# Reading a Nanobody Interface: Mutations Against a DUF5655 Protein

The surface covered by this nanobody is built mainly from strands and their neighboring loops, with a small contribution from a helix near the N-terminus. It belongs to a DUF5655 domain-containing protein from Eubacteriales and presents a mixture of charged, polar and nonpolar side chains.

Target sequence: MTDDELLFFDSMPQMLPIYEAFCQGLADRGLAFTAKVSRTQISLRNRYVFAAVSLPWRKVKGWPEEYLLVSLGLSYHKESPRVAVATEPYPNRWTHHILLTTSKEVDAELLDWTEEAYRFALIK

Starting nanobody: EVKLVESGGGLVQPGGSLRLSCAASGGDFRESEMGWYRQTPGKQRDLVADITEFALAMYGDSVKGRFTISRDNTKNTVYLQMNSLKPEDTAVYYCAREGSYRRGGRLEYTLYWGQGTQVTVSS

Modelled complex:
């Protein structure tokens, strides 16, 4: 955990444990990556960016006030009630946004989806 | 050396539509957070919309439901579709790209700006 990553959570430190659980889940699966911190997100990269996390910075109608947003890139539209928003910025490139409010939501399903995104980024 | 070029501004009647474009060069567009801001005389630039590299869009309260930000990473271009325009939307609209640098070991953030494009909503 770098100082940049820690400072990213200064405005909402209660979300840090969720990010830690997410990163630990990937590490437990042997998925090596680097993290890049920006103003609005932390992006996770192997050869390419496969996932990102972000904190609330403006109110979104219908969303909780506190969350960690996980964003995943896949080659298809994954349908699930857990996907709050999905968009297709390129043909056959789908971005999925999942809201996490507790560390328990970093479960096998989320980590399976993230590993799928990880593998997609490697071959892209 | 980031370069941002806006286009698509103009004069439009209330209730009309415009589409703004921002062509970006320099840096890695695919890993950049992009946004649209607007400014009226004597006021600070206000956020209109922001879009992450994964196309997560966020909007200011006054434009939500009427404006749509999007990006095309193959053309290094960000768009703002503006519908149901109101006189209150009259402003200079600026494209912005986030950058960062270190100052004394601390990561600091800045915005790169385009030159702006005028949008005027008037009868």
């Amino acid at each position: 955990m770098t100082d940049d990553e820690l400072l990213f959570f200064d405005s909402m430190p209660q979300m840090l444990p969720i990010y830690e659980a997410f990163c630990q889940g990937l590490a437990d699966r042997g998925l090596a990556f680097t993290a890049k911190v920006s103003r609005t997100q932390i992006s996770l990269r192997n050869r390419y960016v496969f996932a990102a996390v972000s904190l609330p910075w403006r109110k979104v109608k219908g969303w909780p006030e506190e969350y960690l947003l996980v964003s995943l890139g896949l080659s298809y539209h994954k349908e699930s009630p857990r996907v709050a928003v999905a968009t297709e910025p390129y043909p056959n490139r789908w971005t999925h946004h999942i809201l996490l409010t507790t560390s328990k939501e970093v479960d096998a399903e989320l980590l399976d989806w993230t590993e799928e995104a990880y593998r997609f980024a490697l071959i892209k | 050396e980031v370069k941002l070029v806006e286009s698509g501004g103009g004069l439009v009647q209330p209730g009309g539509s415009l589409r703004l474009s921002c062509a970006a060069s320099g840096g890695d567009f695919r890993e950049s957070e992009m946004g649209w801001y607007r400014q009226t005389p004597g006021k600070q630039r206000d956020l209109v919309a922001d879009i992450t590299e994964f196309a997560l869009a966020m909007y200011g309260d006054s434009v939500k439901g009427r404006f749509t930000i999007s990006r095309d990473n193959t053309k290094n271009t960000v768009y703002l579709q503006m519908n149901s325009l109101k006189p209150e939307d009259t402003a200079v609209y600026y494209c912005a790209r986030e950058g960062s640098y270190r100052r004394g070991g601390r990561l600091e953030y800045t915005l790169y700006w385009g030159q702006g494009t005028q949008v005027t909503v008037s009868s």

Every structure and binding outcome here comes from computation rather than experiment. Residues are numbered sequentially along each chain, without an antibody numbering scheme. Each variant is built from, and compared with, the best design so far, called the reference.

## 1. E31Q and Y109T

When E31Q and Y109T are introduced into the starting design, predicted binding declines. In the reference, Glu31 in CDR1 forms salt bridges with target Lys36 and Arg45. Tyr109 in CDR3 lies against target Ser38 and Arg39 and hydrogen-bonds to the Ser38 backbone.

The variant loses both a charge and an aromatic ring. It cannot be placed reliably on the target, so its contacts are unknown, and neither mutation can be blamed alone. Both are set aside.

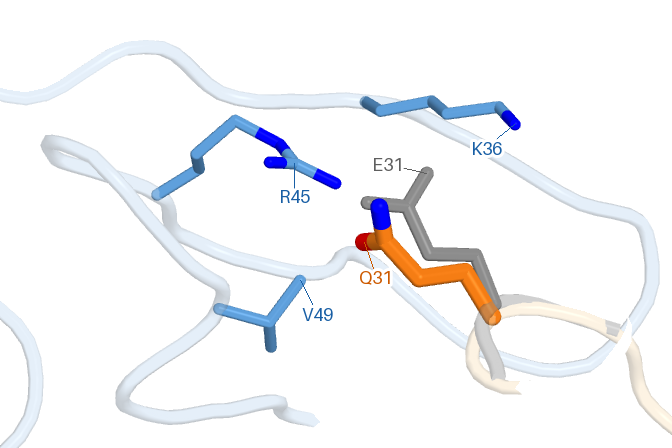
E31Q laid onto the reference pose, with the old side chain gray, the new one orange, and target Lys36, Arg45 and Val49 blue. Throughout, dashed lines are the polar contacts of just the one model drawn; some don't hold up in repeat predictions, and the text doesn't count them.

## 2. R30F

For binding to the target, R30F is predicted to be neutral. Arg30 in CDR1 only grazes target Tyr48, and phenylalanine finds no lasting contact. Placing one aromatic residue near another does not guarantee that they stack. The reference is unchanged.

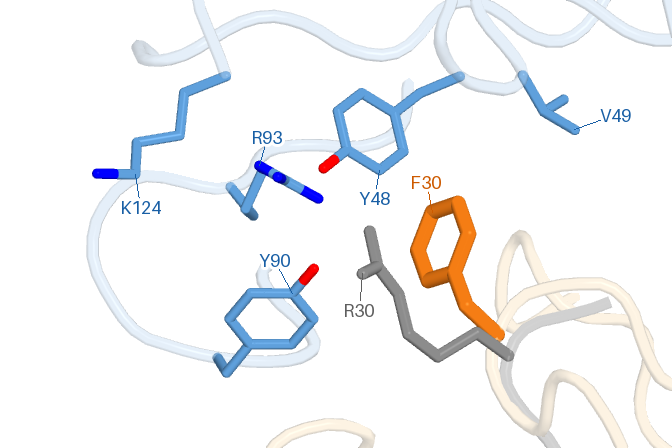
R30F with target Tyr48, Val49, Tyr90, Arg93 and Lys124.

## 3. E31V

The E31V variant is expected to bind about as well as the reference, which stays in place. The salt bridges from binder Glu31 to target Lys36 and Arg45 give way to faint contact with the same residues, so they appear dispensable. This shifts suspicion in variant 1 toward Y109T, although glutamine is not valine and Y109T is not isolated.

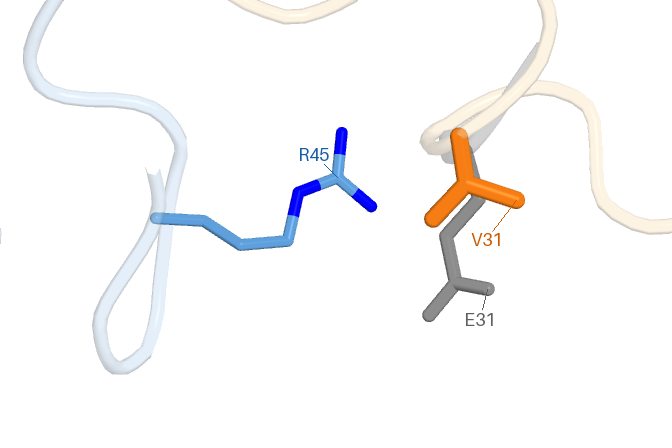
E31V beside target Arg45, with the old binder laid onto the new pose.

## 4. T52Y

Engineered into the reference, T52Y preserves predicted binding. Thr52 in CDR2 brushes target Thr40 and Gln41, while the larger tyrosine rests against Gln41. The fuller contact brings no evident advantage, and threonine is retained.

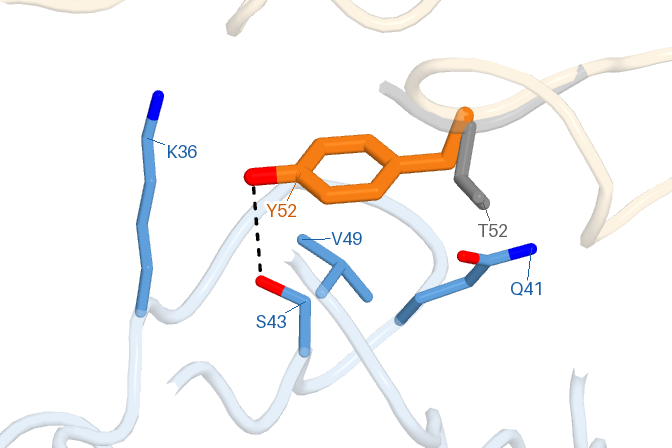
T52Y with target Lys36, Gln41, Ser43 and Val49, the old binder laid onto the new pose.

## 5. L107E

Versus the reference, L107E is predicted to be the weaker binder. Leu107 in CDR3 sits against Asp4 in the target's helix, and the variant has no dependable bound structure. Glutamate would replace nonpolar packing with a negative charge beside another, so repulsion is a plausible explanation. Leucine stays.

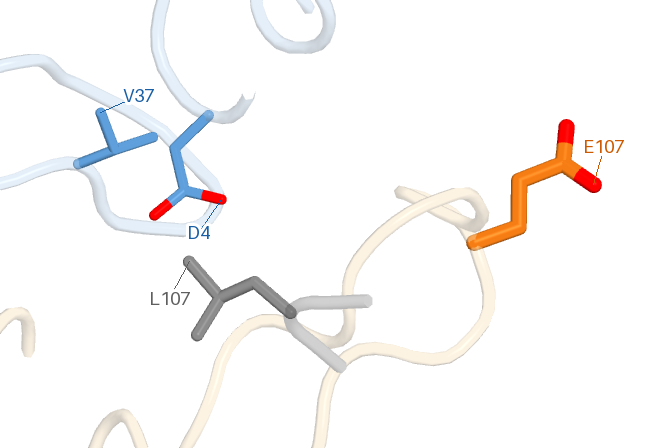
L107E laid onto the reference pose, with target Asp4 and Val37.

## 6. M58R

The M58R mutant looks like an improvement in modelled binding. Met58 in CDR2 lies against target Trp57. Arginine keeps that contact and also reaches target Thr40, although it comes close to the like charge of target Arg39. Nearby, the target's own Arg58 gains a hydrogen bond to the backbone of binder Tyr59 and a salt bridge with binder Asp61.

Arginine's long side chain can cover an aromatic ring much as methionine does, and the added contacts probably outweigh any repulsion. This variant becomes the reference.

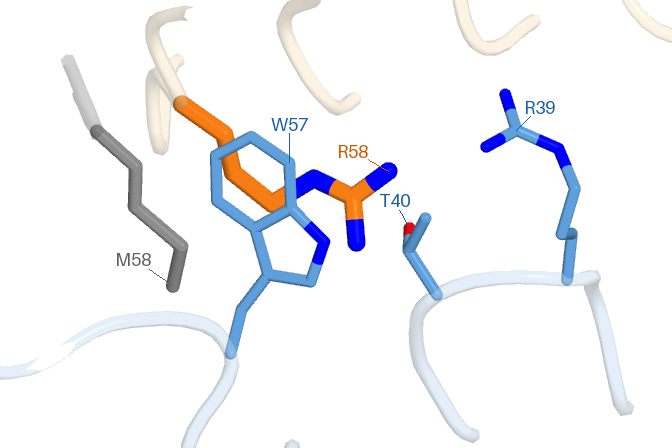
M58R with target Arg39, Thr40 and Trp57.

## 7. R102N

When R102N is introduced into the reference, computed binding declines. Arg102 in CDR3 forms a salt bridge with target Asp4, whereas the short, neutral asparagine makes no persistent contact. Binder Leu56 also loses its packing against target Leu69.

Together with L107E, this suggests that charge matters near Asp4: removing a positive charge and adding a negative one are both unfavorable. Arg102 is kept.

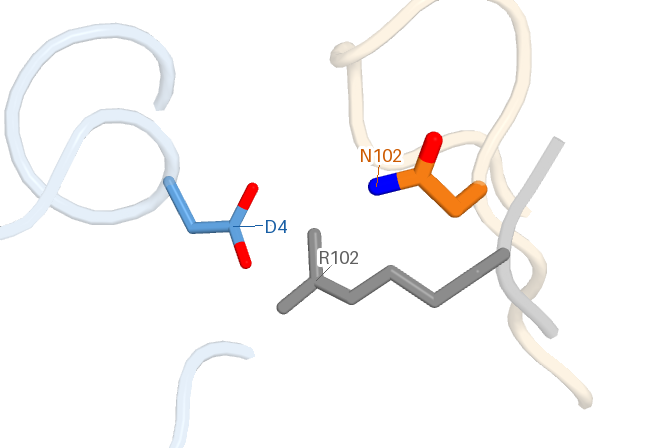
R102N beside target Asp4.

## 8. Y109F

For predicted binding, Y109F is beneficial. Removing the hydroxyl from this CDR3 residue leaves a ring that still lies against target Ser38 and Arg39 and now meets Val37, while the hydrogen bond to the Ser38 backbone disappears.

Elsewhere, binder Glu31 gains a salt bridge with target Lys36, binder Glu33 settles against target Ser38, and binder Thr52 hydrogen-bonds to target Gln41. Contacts from binder Leu56 and Tyr59 to target Leu69 and Arg58, respectively, are lost. The ring seems to be the useful part of residue 109, though these wider shifts may contribute. Y109F joins M58R in the reference.

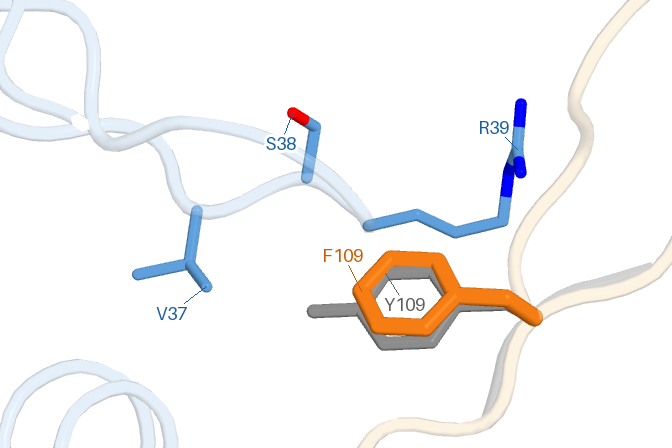
Y109F with target Val37, Ser38 and Arg39.

## 9. F54L and L56T

The variant carrying F54L and L56T is predicted to bind better. In CDR2, Phe54 contacts target Val49, Phe50, Ala51, Ala52, Ser71, Leu72, Gly73 and Thr95. Leucine packs against only Val49, Ala51 and Ser71, but its backbone hydrogen-bonds to Thr95. Binder Leu56 skims target Gln41, Ser54, Leu69 and His97, whereas threonine sits against His97.

Binder Glu33 gains a hydrogen bond to target Gln41 while losing packing with Ser38 and a salt bridge with Arg39. Binder Glu31 loses its bridge to target Lys36. Smaller side chains may let CDR2 seat more comfortably, but the credit cannot be divided between them. Both mutations enter the reference.

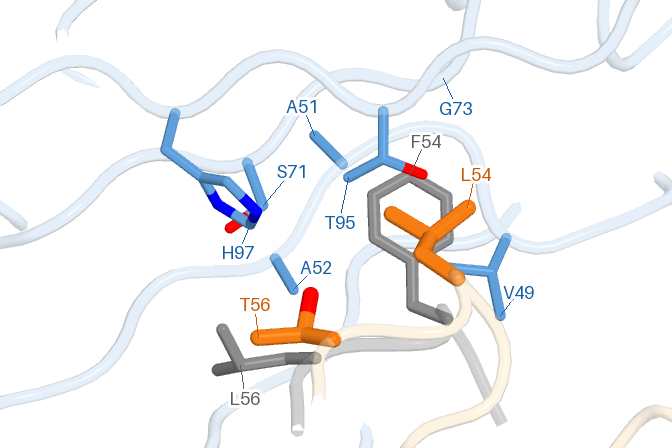
F54L and L56T with target residues including Val49, Ala51, Ser71, Thr95 and His97.

## 10. D50S

Built into the reference, D50S leaves modelled binding about the same. Asp50 in CDR2 makes marginal contact with target Arg39 and Thr40, and serine makes none consistently. Binder Glu53 loses a salt bridge with target Arg45, while binder Arg58 is no longer close to target Arg39. These effects may offset each other, or both may be small. D50S is not carried forward.

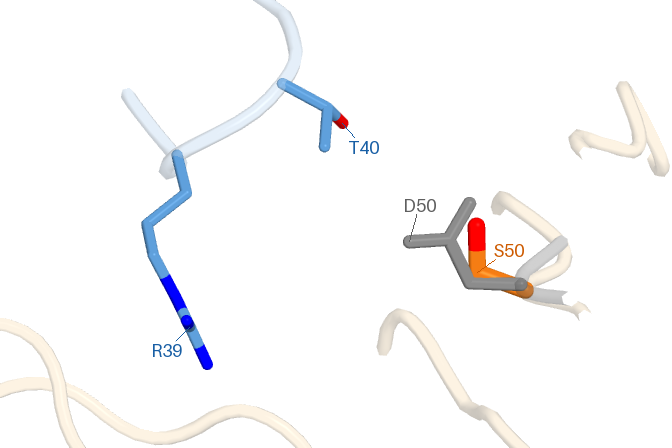
D50S with target Arg39 and Thr40.

## 11. E33D and L54M

Versus the reference, the variant with E33D and L54M is predicted to be an equally good binder. Glu33 in CDR1 hydrogen-bonds to target Ser38, Thr40 and Gln41, but the shorter aspartate holds only Ser38. Binder Glu53 also loses its hydrogen bond to Gln41.

Methionine at binder position 54 keeps leucine's contacts, including the backbone hydrogen bond, and adds target Ala52 and Leu72. Extra packing might compensate for the lost polar contacts, or each mutation might be neutral. Neither is adopted.

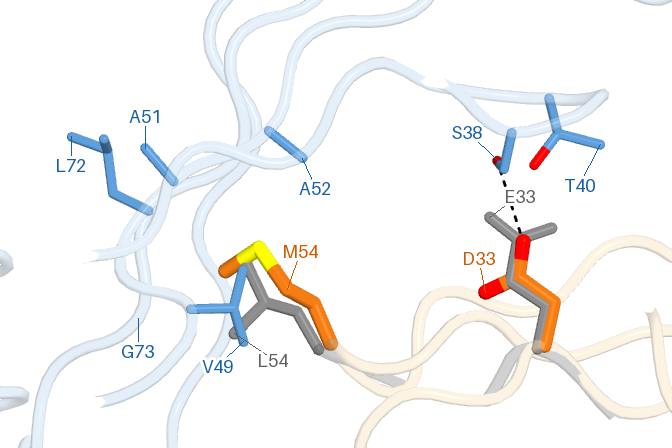
E33D and L54M with target residues including Ser38, Thr40, Val49, Ala51, Ala52 and Leu72.

## 12. D50Q and L107W

The mutant with D50Q and L107W looks like a large step backward in predicted binding. Gln50 in CDR2 grazes target Thr40, as aspartate does, but no longer Arg39. Trp107 in CDR3 meets the same target residues as leucine, Asp4 and Val37.

Elsewhere, binder Glu31, Arg58 and Asp72 gain contacts with target Tyr48, the Thr40 backbone and Tyr90, respectively. Binder Leu47 and Glu98 lose packing against target Trp57 and Ser38, and binder Arg58 is no longer near target Arg39. The bulky tryptophan may shift the binder, but the contacts do not explain so large a decline, and D50Q cannot be excluded. The reference stands.

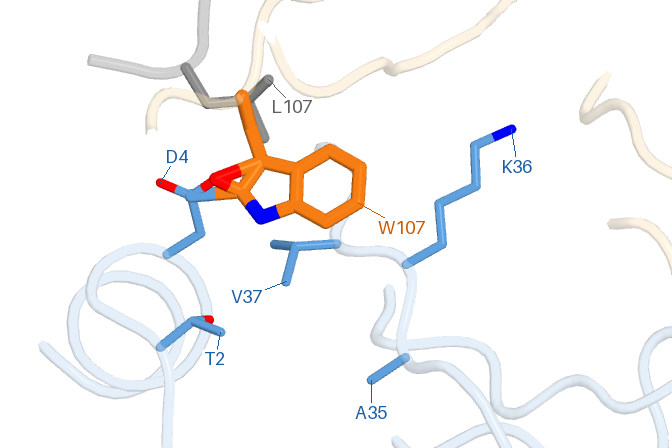
L107W with target Thr2, Asp4, Ala35, Lys36 and Val37.

## 13. Y59L

When Y59L is introduced, predicted binding holds steady. Tyrosine and leucine at this CDR2 position both make only glancing contact with target Trp57 and Arg58, so the side chain probably contributes little. Binder Arg58 again parts from target Arg39 without evident benefit. Tyr59 remains.

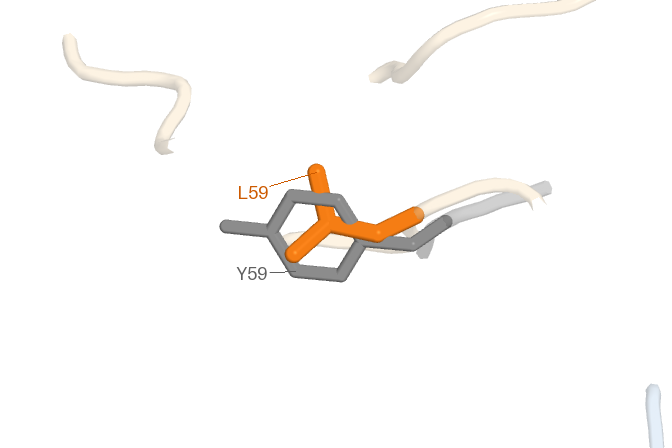
Y59L, with no target residue close enough to be drawn.

## 14. L54S

For computed binding, L54S is strongly detrimental. Leu54 in CDR2 covers target Val49, Ala51 and Ser71 and hydrogen-bonds through its backbone to Thr95. With serine, no reliable arrangement of the complex emerges. A small polar side chain is presumably a poor cover for this largely nonpolar patch, and the mutation is dropped.

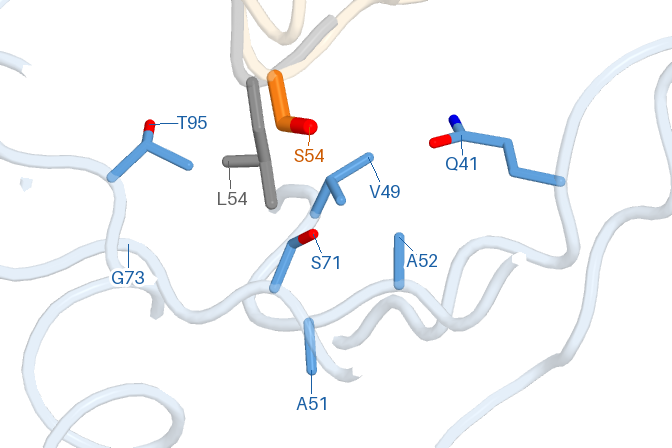
L54S laid onto the reference pose, with target residues including Val49, Ala51, Ser71 and Thr95.

## 15. L54N

The L54N variant is expected to bind far worse. It too cannot be positioned with confidence, so the fate of leucine's contacts with target Val49, Ala51, Ser71 and Thr95 is unknown. Asparagine is much closer to leucine in size than serine is, which points to polarity as the problem: burying an amide without hydrogen-bond partners is costly. Leucine is retained.

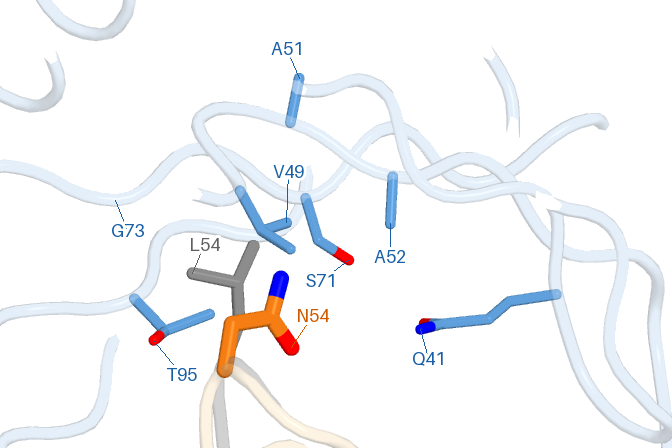
L54N laid onto the reference pose, with target residues including Val49, Ala51, Ser71 and Thr95.

## The resulting design and what the target favors

The best design is variant 9, which carries F54L, L56T, M58R and Y109F. It is predicted to bind far better than the start, and its interface is modelled with confidence.

Final sequence: EVKLVESGGGLVQPGGSLRLSCAASGGDFRESEMGWYRQTPGKQRDLVADITELATARYGDSVKGRFTISRDNTKNTVYLQMNSLKPEDTAVYYCAREGSYRRGGRLEFTLYWGQGTQVTVSS

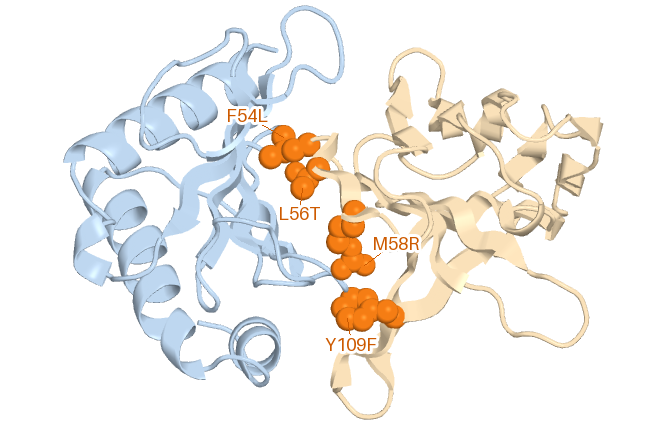
The whole final complex, with the target pale blue, the binder pale orange, and side chains that differ from the start as orange spheres.

In CDR2, the predictions favor a hydrophobic side chain at position 54, over target Val49, Ala51 and Ser71. Leucine paired with Thr56 outranks phenylalanine paired with Leu56, and methionine is tolerated alongside E33D. At binder position 58, arginine is preferred to methionine and lies against target Thr40 and Trp57.

In CDR3, they favor phenylalanine at 109 against target Val37, Ser38 and Arg39, with positively charged Arg102 and nonpolar Leu107 beside target Asp4. Binder Glu33 and Glu98 supply polar contacts to the target loop from Ser38 to Gln41, though no variant isolates their value. The single substitutions tried at binder positions 30, 31, 50, 52 and 59 make little predicted difference.

The predictions argue against polar serine or asparagine at binder position 54, a negative charge at 107, and loss of the positive charge at 102. They also disfavor pairing E31Q with Y109T and, more strongly, D50Q with L107W.